Biochemist: The target is cytochrome c from Acidobacteriota, possibly just one domain: MRALGFLFLACAAVAQAPSYQPVGSVSQIMLAMSYPMSDDLLYIERNPPKSDHDWTKLQYTALMLAESGNLLMIERLGVPKDKEGWIRDCKLLIDAGAAAYKAARAKDLNAILALNGQIVDSCTTCHADFRPGYRRRPPSTPPPAQ

The starting design is a 78-residue minibinder: GLEELFDRLYDRILEVLGVEMPDEHFGMMIEEYIDEFIKDFVERFPGDSPDELFEKIEKSELFEFAIEKLRKQLAKRQ

Here is the predicted structure of the unmutated complex.
Amino acid sequence: MRALGFLFLACAAVAQAPSYQPVGSVSQIMLAMSYPMSDDLLYIERNPPKSDHDWTKLQYTALMLAESGNLLMIERLGVPKDKEGWIRDCKLLIDAGAAAYKAARAKDLNAILALNGQIVDSCTTCHADFRPGYRRRPPSTPPPAQ
Amino acid sequence: GLEELFDRLYDRILEVLGVEMPDEHFGMMIEEYIDEFIKDFVERFPGDSPDELFEKIEKSELFEFAIEKLRKQLAKRQ
């Protein structure tokens, strides 16, 4: 009875991709995670961490920002057809969040503040590439002073 | 058109929040909420005009929720 030697080939090649179950859209991930976490980092100087508890909260804030970039790579409503461009821009967000995570672990407030430009650029770059549709111009731009 | 609806909703949100000149990051949050409003309501009410959509969105619990969240983020800038 040597007929069982082939069962190990029933593998593997077909079940390799995990079955992702995306729940929300790109916009919902950004509204629930990316924006609140980046906003907390950008304005941390107004309420700087004062305790180990505060630094732990900031560490997790930065982690959630970085991981939100990974979640945006999972196919979901709002992911564009240009996958290479999309992945490149999601990595900008991941890199910004990961840098902030490292700075928070080191309890280095100045390093976090130095990341403000990189954090904002990760947002604006992706939005310039993939979100031109409804935006006429940002109302946040002050008119020329005259 | 949907661009006009977007602009109306943006101006309405600024009015409700009492904000004249949001910073760039805050402005991006507002725009993201508006994209969600339009996407959701166009899908739910495919026959509605932009004016009808605006009225439904402005009175919706989704709009009220967005305003609450935006106010909390705005307070962090104080």

How does it sit?

Structural biologist: Binder helix 2 lies across target Leu31, Tyr35 and His127, with acidic side chains reaching target Arg131. Binder helix 4 meets target Asp39, Asp40 and Tyr43. All structures and binding outcomes here are computed, and none has been measured.

Biochemist: In the first round, should mutating the binder's Leu2 to Val, Glu32 to Lys and Glu36 to His worsen binding?

Structural biologist: Yes, the prediction is far worse, with no reliable placement of the binder. In helix 2, Glu32 originally hydrogen-bonds to target Ser27 and pairs with Arg131, while Glu36 rests on target Leu31. Lysine might repel that arginine, but the three mutations cannot be separated.

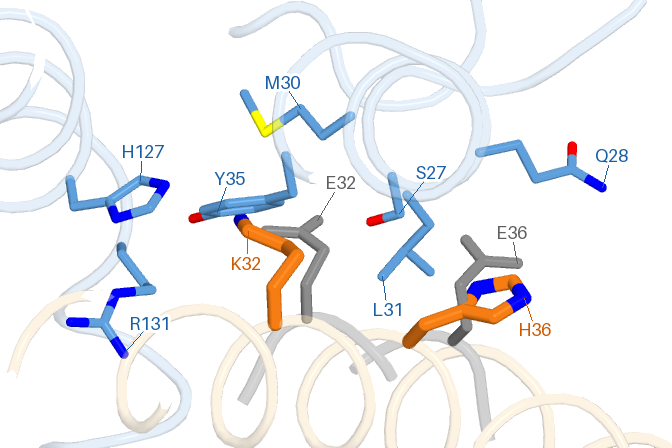
Binder Glu32 to Lys and Glu36 to His near target Ser27, Leu31 and Arg131, with old side chains gray, new ones orange and target residues blue. In every panel, a dashed line is a polar contact in that particular model; a bond that most other predictions lack is treated as absent in the text.

Biochemist: Do Met28 to Phe, Glu32 to Ser and Lys39 to Asp, all in helix 2, strengthen the hold?

Structural biologist: No, predicted binding stays roughly level. Phe28 keeps methionine's contacts with target Cys123, Thr124 and His127 but loses Tyr35, and Ser32 touches only target Leu31. Binder Lys76 gains a salt bridge to target Asp39, perhaps compensating.

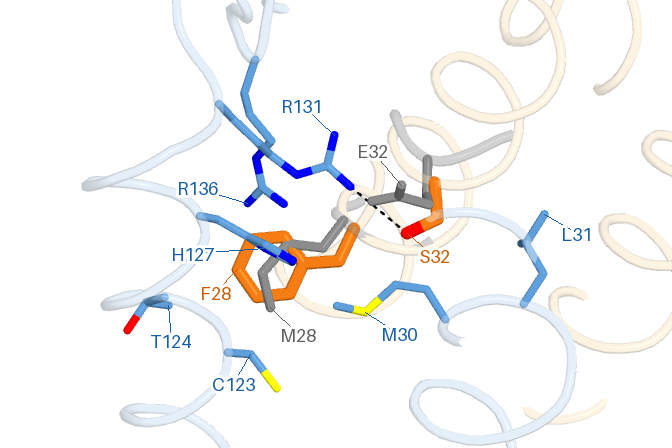
Met28 to Phe and Glu32 to Ser near target Leu31, Cys123 and His127.

Biochemist: Will Tyr10 to Asp, in helix 1, engage the target more strongly?

Structural biologist: No, about as strongly in the model. Tyrosine has no steady partner, while aspartate pairs with target Arg136, apparently for little net gain.

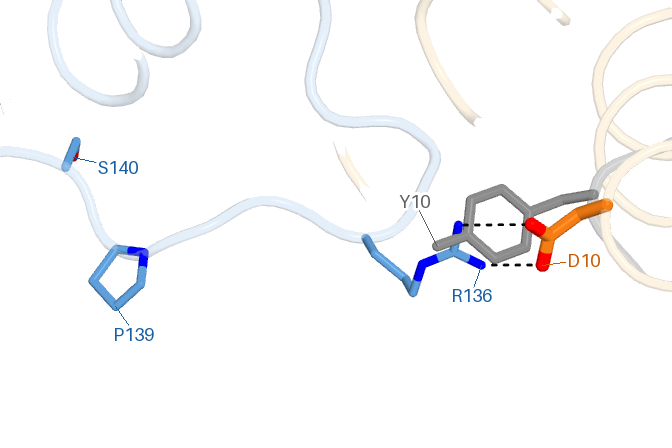
Tyr10 to Asp near target Arg136.

Biochemist: Should Leu14 to Tyr, Met28 to Thr and Glu31 to Tyr bind worse?

Structural biologist: Yes, worse is the prediction. The shorter Thr28 loses target Tyr35, Cys123 and Thr124. Tyr31 leans on target Tyr134, giving up glutamate's salt bridge to Arg131. Either loss could matter; position 14 stays outside the interface.

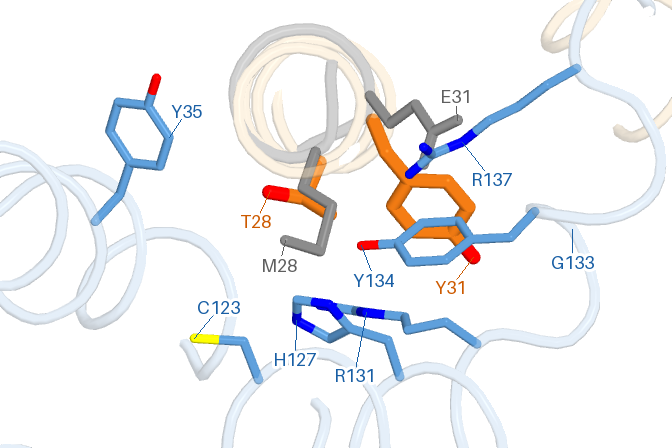
Met28 to Thr and Glu31 to Tyr near target Tyr35, Arg131 and Tyr134.

Biochemist: Do Glu4 to Arg, Glu31 to Gln and Tyr33 to Lys strengthen binding?

Structural biologist: No, it is predicted to be far weaker, and the model finds no convincing pose. The mutations remove Glu31's charge beside target Arg131 and Tyr33's ring against target Leu31. They also make the binder more positive, which may suit the nearby target arginines poorly.

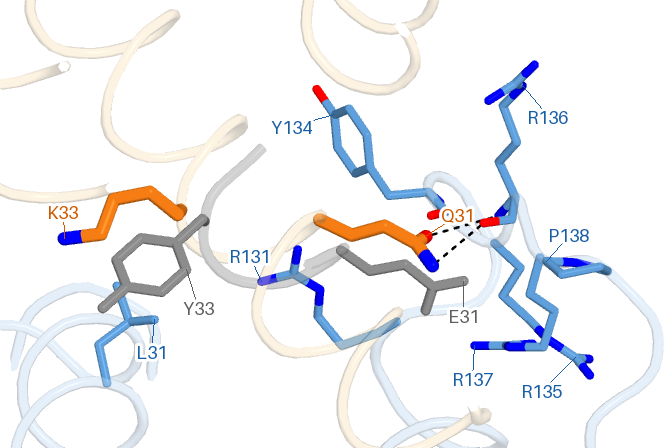
Glu31 to Gln and Tyr33 to Lys near target Leu31 and Arg131.

Biochemist: Will Leu2 to Phe give stronger engagement?

Structural biologist: No, the computed outcome is about the same. Neither side chain, at the start of helix 1, holds steady contact with the target.

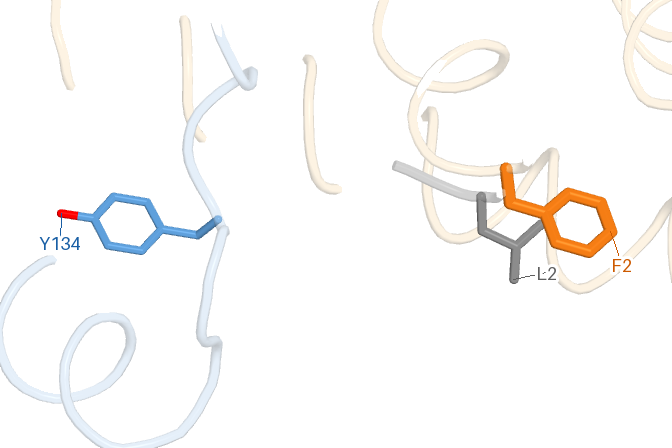
Leu2 to Phe, with target Tyr134.

Biochemist: Should Leu2 to Ser, Pro22 to Ala and Arg77 to Gln do worse than the running best, still the starting design?

Structural biologist: Yes, we expect weaker binding. In helix 4, Gln77 retains packing on target Tyr43 but loses arginine's hydrogen bond to it, and the salt bridge to target Asp39 becomes a hydrogen bond. Binder Glu31 also releases target Arg131. Lost charge pairing is a plausible cause, since positions 2 and 22 have little or no contact.

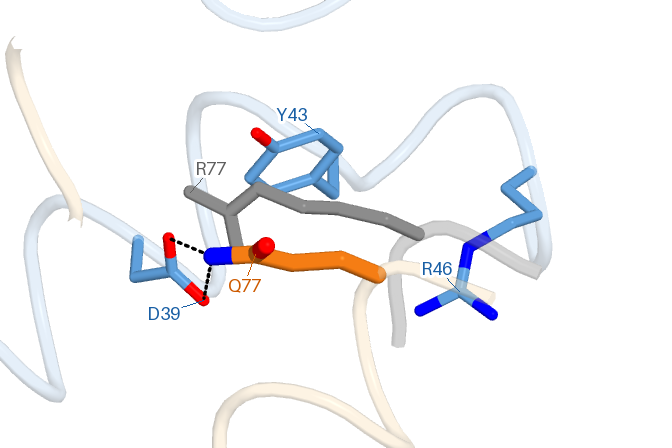
Arg77 to Gln near target Asp39, Tyr43 and Arg46.

Biochemist: Do Asp35 to Gln, Gln73 to Arg and Lys76 to Ile tighten the hold?

Structural biologist: Yes, predicted binding is far stronger, and this becomes the running best. In helix 4, Gln73 merely rests on target Asp39, whereas arginine forms salt bridges with both Asp39 and Asp40. Ile76 trades lysine's bridge to target Asp40 for packing against Asp39 and Tyr43. Gln35 hydrogen-bonds to target Arg131 in place of a salt bridge. Arginine's fit to the acidic patch looks attractive, though this round cannot apportion credit.

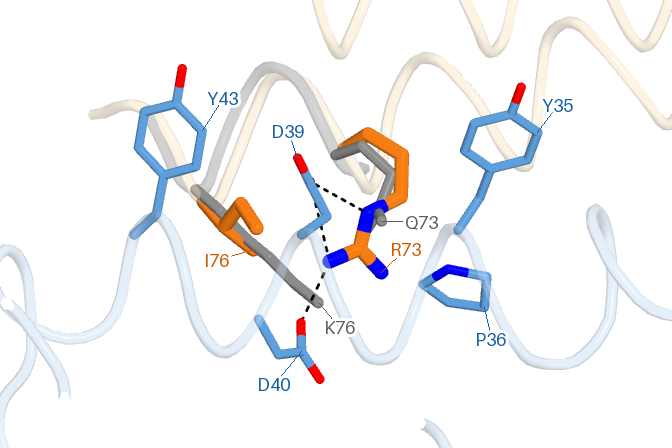
Gln73 to Arg and Lys76 to Ile near target Asp39, Asp40 and Tyr43.

Biochemist: On that design, will Tyr10 to Asp, Lys39 to Glu and Lys69 to Gln engage more strongly?

Structural biologist: Yes, more strongly by prediction, so all three carry forward. Position 10 swaps packing on target Arg137 for a salt bridge with Arg136. Glu39 only grazes the target, and position 69 has no steady contact. Asp10 alone made little difference earlier, so the combination or the new background may matter.

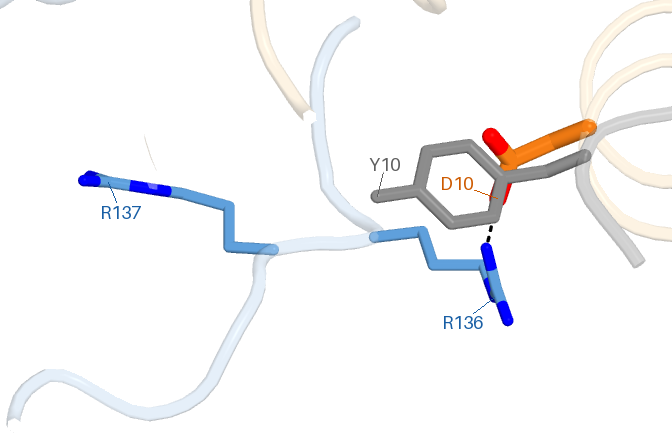
Tyr10 to Asp near target Arg136 and Arg137.

Biochemist: Should Ile34 to Val, in helix 2, bind worse?

Structural biologist: No, it should bind better, according to the model, and becomes the running best. Neither residue steadily touches the target, so contacts do not explain the gain.

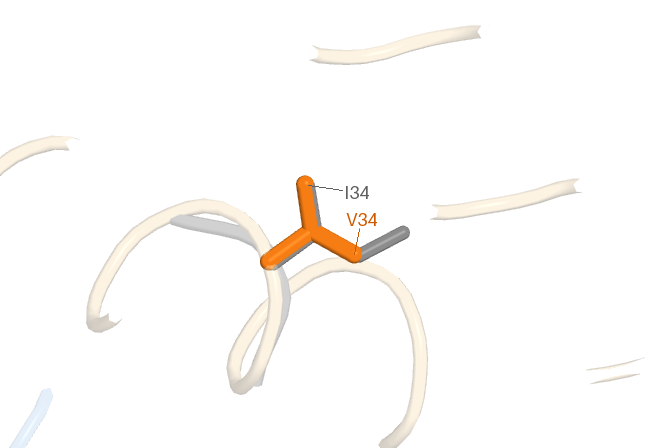
Ile34 to Val, with no target residue close enough to draw.

Biochemist: Do Phe6 to Leu, Glu31 to His and Tyr33 to Phe strengthen binding?

Structural biologist: No, predicted binding weakens. Leu6 loses phenylalanine's contact with target Tyr134, and binder Glu32 loses its hydrogen bond to that tyrosine. His31 and Phe33 keep their predecessors' packing, so a looser grip on Tyr134 may contribute.

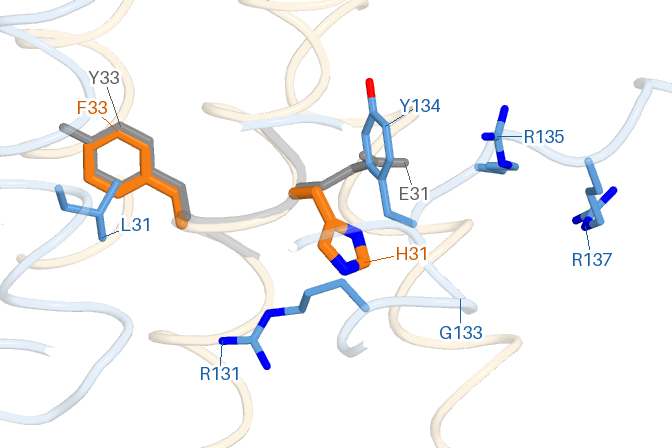
Glu31 to His and Tyr33 to Phe near target Leu31 and Tyr134.

Biochemist: Will His25 to Leu, Glu32 to Trp and Glu36 to Leu engage more strongly?

Structural biologist: No, far less strongly in the prediction. His25 hydrogen-bonds to target Ser38 and Asp39, while leucine just touches Cys123. Trp32 and Leu36 still cover target Leu31 but lose the glutamates' bonds to target Ser27, Gln28, Arg131 and Tyr134. Hydrophobic packing seemingly cannot replace this polar network.

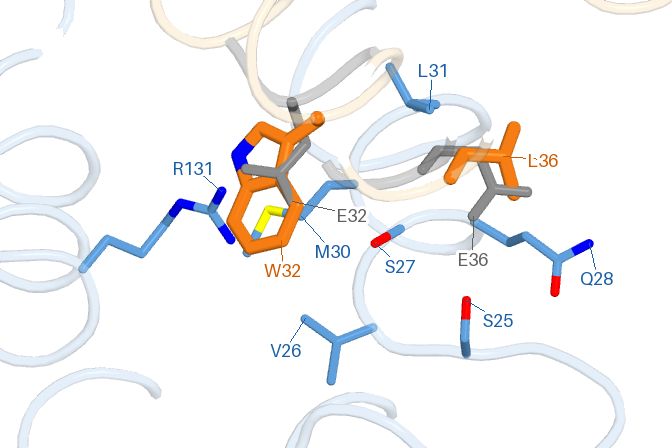
Glu32 to Trp and Glu36 to Leu near target Ser27, Gln28, Leu31 and Arg131.

Biochemist: Should Met21 to Pro, Glu32 to Ser and Arg73 to Leu bind worse?

Structural biologist: Yes, the computed result is far worse. Ser32 loses glutamate's polar contacts, Leu73 loses the bridges to target Asp39 and Asp40, and Pro21, in a loop, only brushes the target. Ser32 was tolerated in an earlier combination, which casts suspicion on position 73.

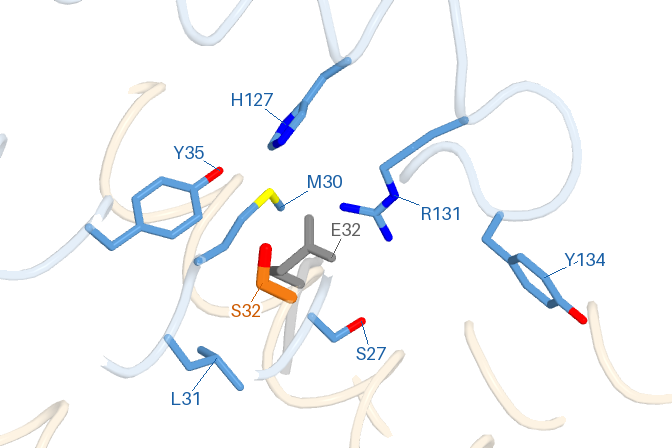
Glu32 to Ser near target Ser27, Leu31 and Arg131.

Biochemist: Does Arg73 to Glu alone strengthen the hold?

Structural biologist: No, it is predicted to weaken greatly. The salt bridges vanish, and a negative charge now sits beside target Asp39. This single mutation supports a preference for positive charge there.

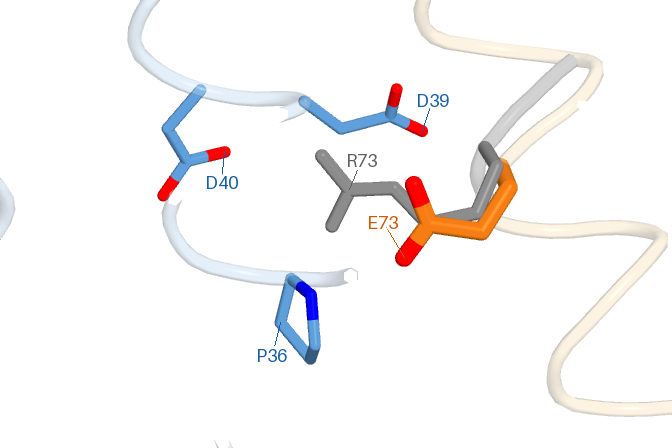
Arg73 to Glu near target Asp39 and Asp40.

Biochemist: Will Glu31 to Ala engage more strongly?

Structural biologist: No, less strongly in the model. Both side chains rest against target Tyr134, so the contacts offer no clear reason.

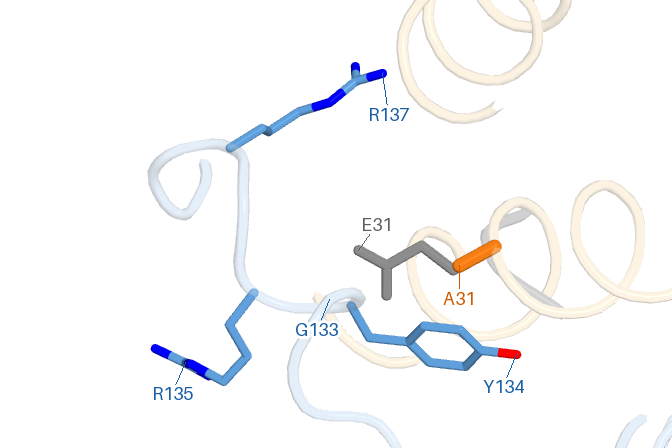
Glu31 to Ala near target Tyr134.

Biochemist: Should Glu32 to Phe, Arg73 to Ile and Ile76 to Val bind worse?

Structural biologist: Yes, far worse by prediction, and the binder shifts position. Phe32 abandons glutamate's polar partners for target Cys123, Thr124 and His127. Ile73 cannot form salt bridges, and Val76 loses target Asp39 and Tyr43. Removing charged anchors from both helices may let the binder slide.

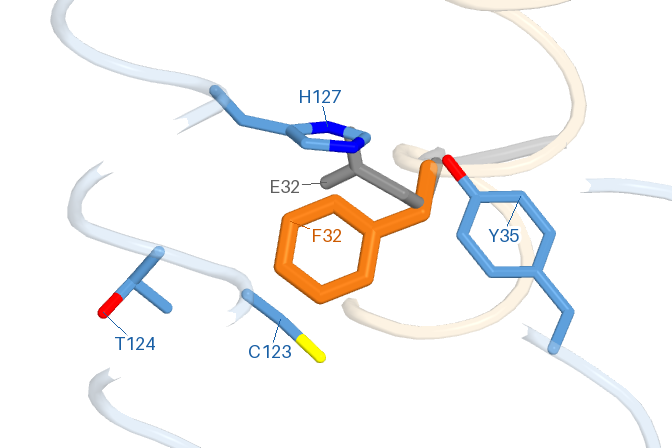
Glu32 to Phe near target Tyr35, Cys123 and His127, with the old binder overlaid on the new pose.

Biochemist: Do Glu31 to Arg, Tyr33 to Lys and Glu36 to Lys strengthen binding?

Structural biologist: No, we expect it to be far weaker. Arg31 gains a hydrogen bond to the backbone of target Gly133, and both lysines touch target Leu31. However, Lys36 loses glutamate's hydrogen bond to target Gln28, and binder Ile76 loses its packing. Again, added positive charge on helix 2 may be unfavorable.

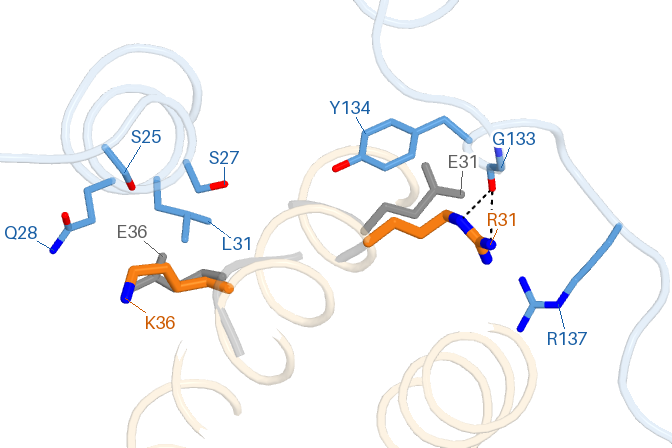
Glu31 to Arg and Glu36 to Lys near target Gln28, Gly133 and Tyr134.

Biochemist: Which design comes out best overall?

Structural biologist: The one from the Ile34 to Val round, which also carries Asp10, Gln35, Glu39, Gln69, Arg73 and Ile76. It has a confidently modelled interface and is predicted to bind far better than the start.

Its sequence is: GLEELFDRLDDRILEVLGVEMPDEHFGMMIEEYVQEFIEDFVERFPGDSPDELFEKIEKSELFEFAIEQLRKRLAIRQ

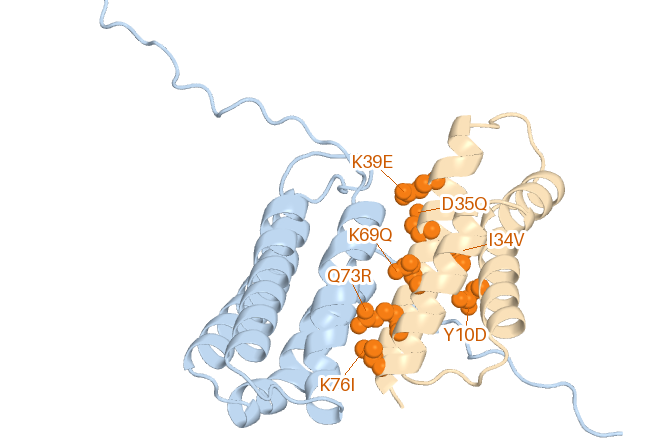
The final complex, with the target pale blue, the binder pale orange and side chains that differ from the start as orange spheres.

Biochemist: So what does this target want from a binder?

Structural biologist: On helix 4, the predictions favor arginines at 73 and 77 facing the target's acidic Asp39 and Asp40 patch, with hydrophobic Ile76 against target Tyr43. On helix 2, they favor His25 bonding to target Ser38 and Asp39, a large nonpolar side chain at 28 against target Cys123 and His127, and an aromatic ring at 33 on target Leu31. They also favor glutamates at 31, 32 and 36, with Glu32 reaching target Ser27, Arg131 and Tyr134, and valine at 34 for reasons unknown.

They disfavor an acid at 73, alanine at 31, added positive charge along the binding face of helix 2, and hydrophobic replacements for the polar anchors, though the latter two lessons rest on combined mutations.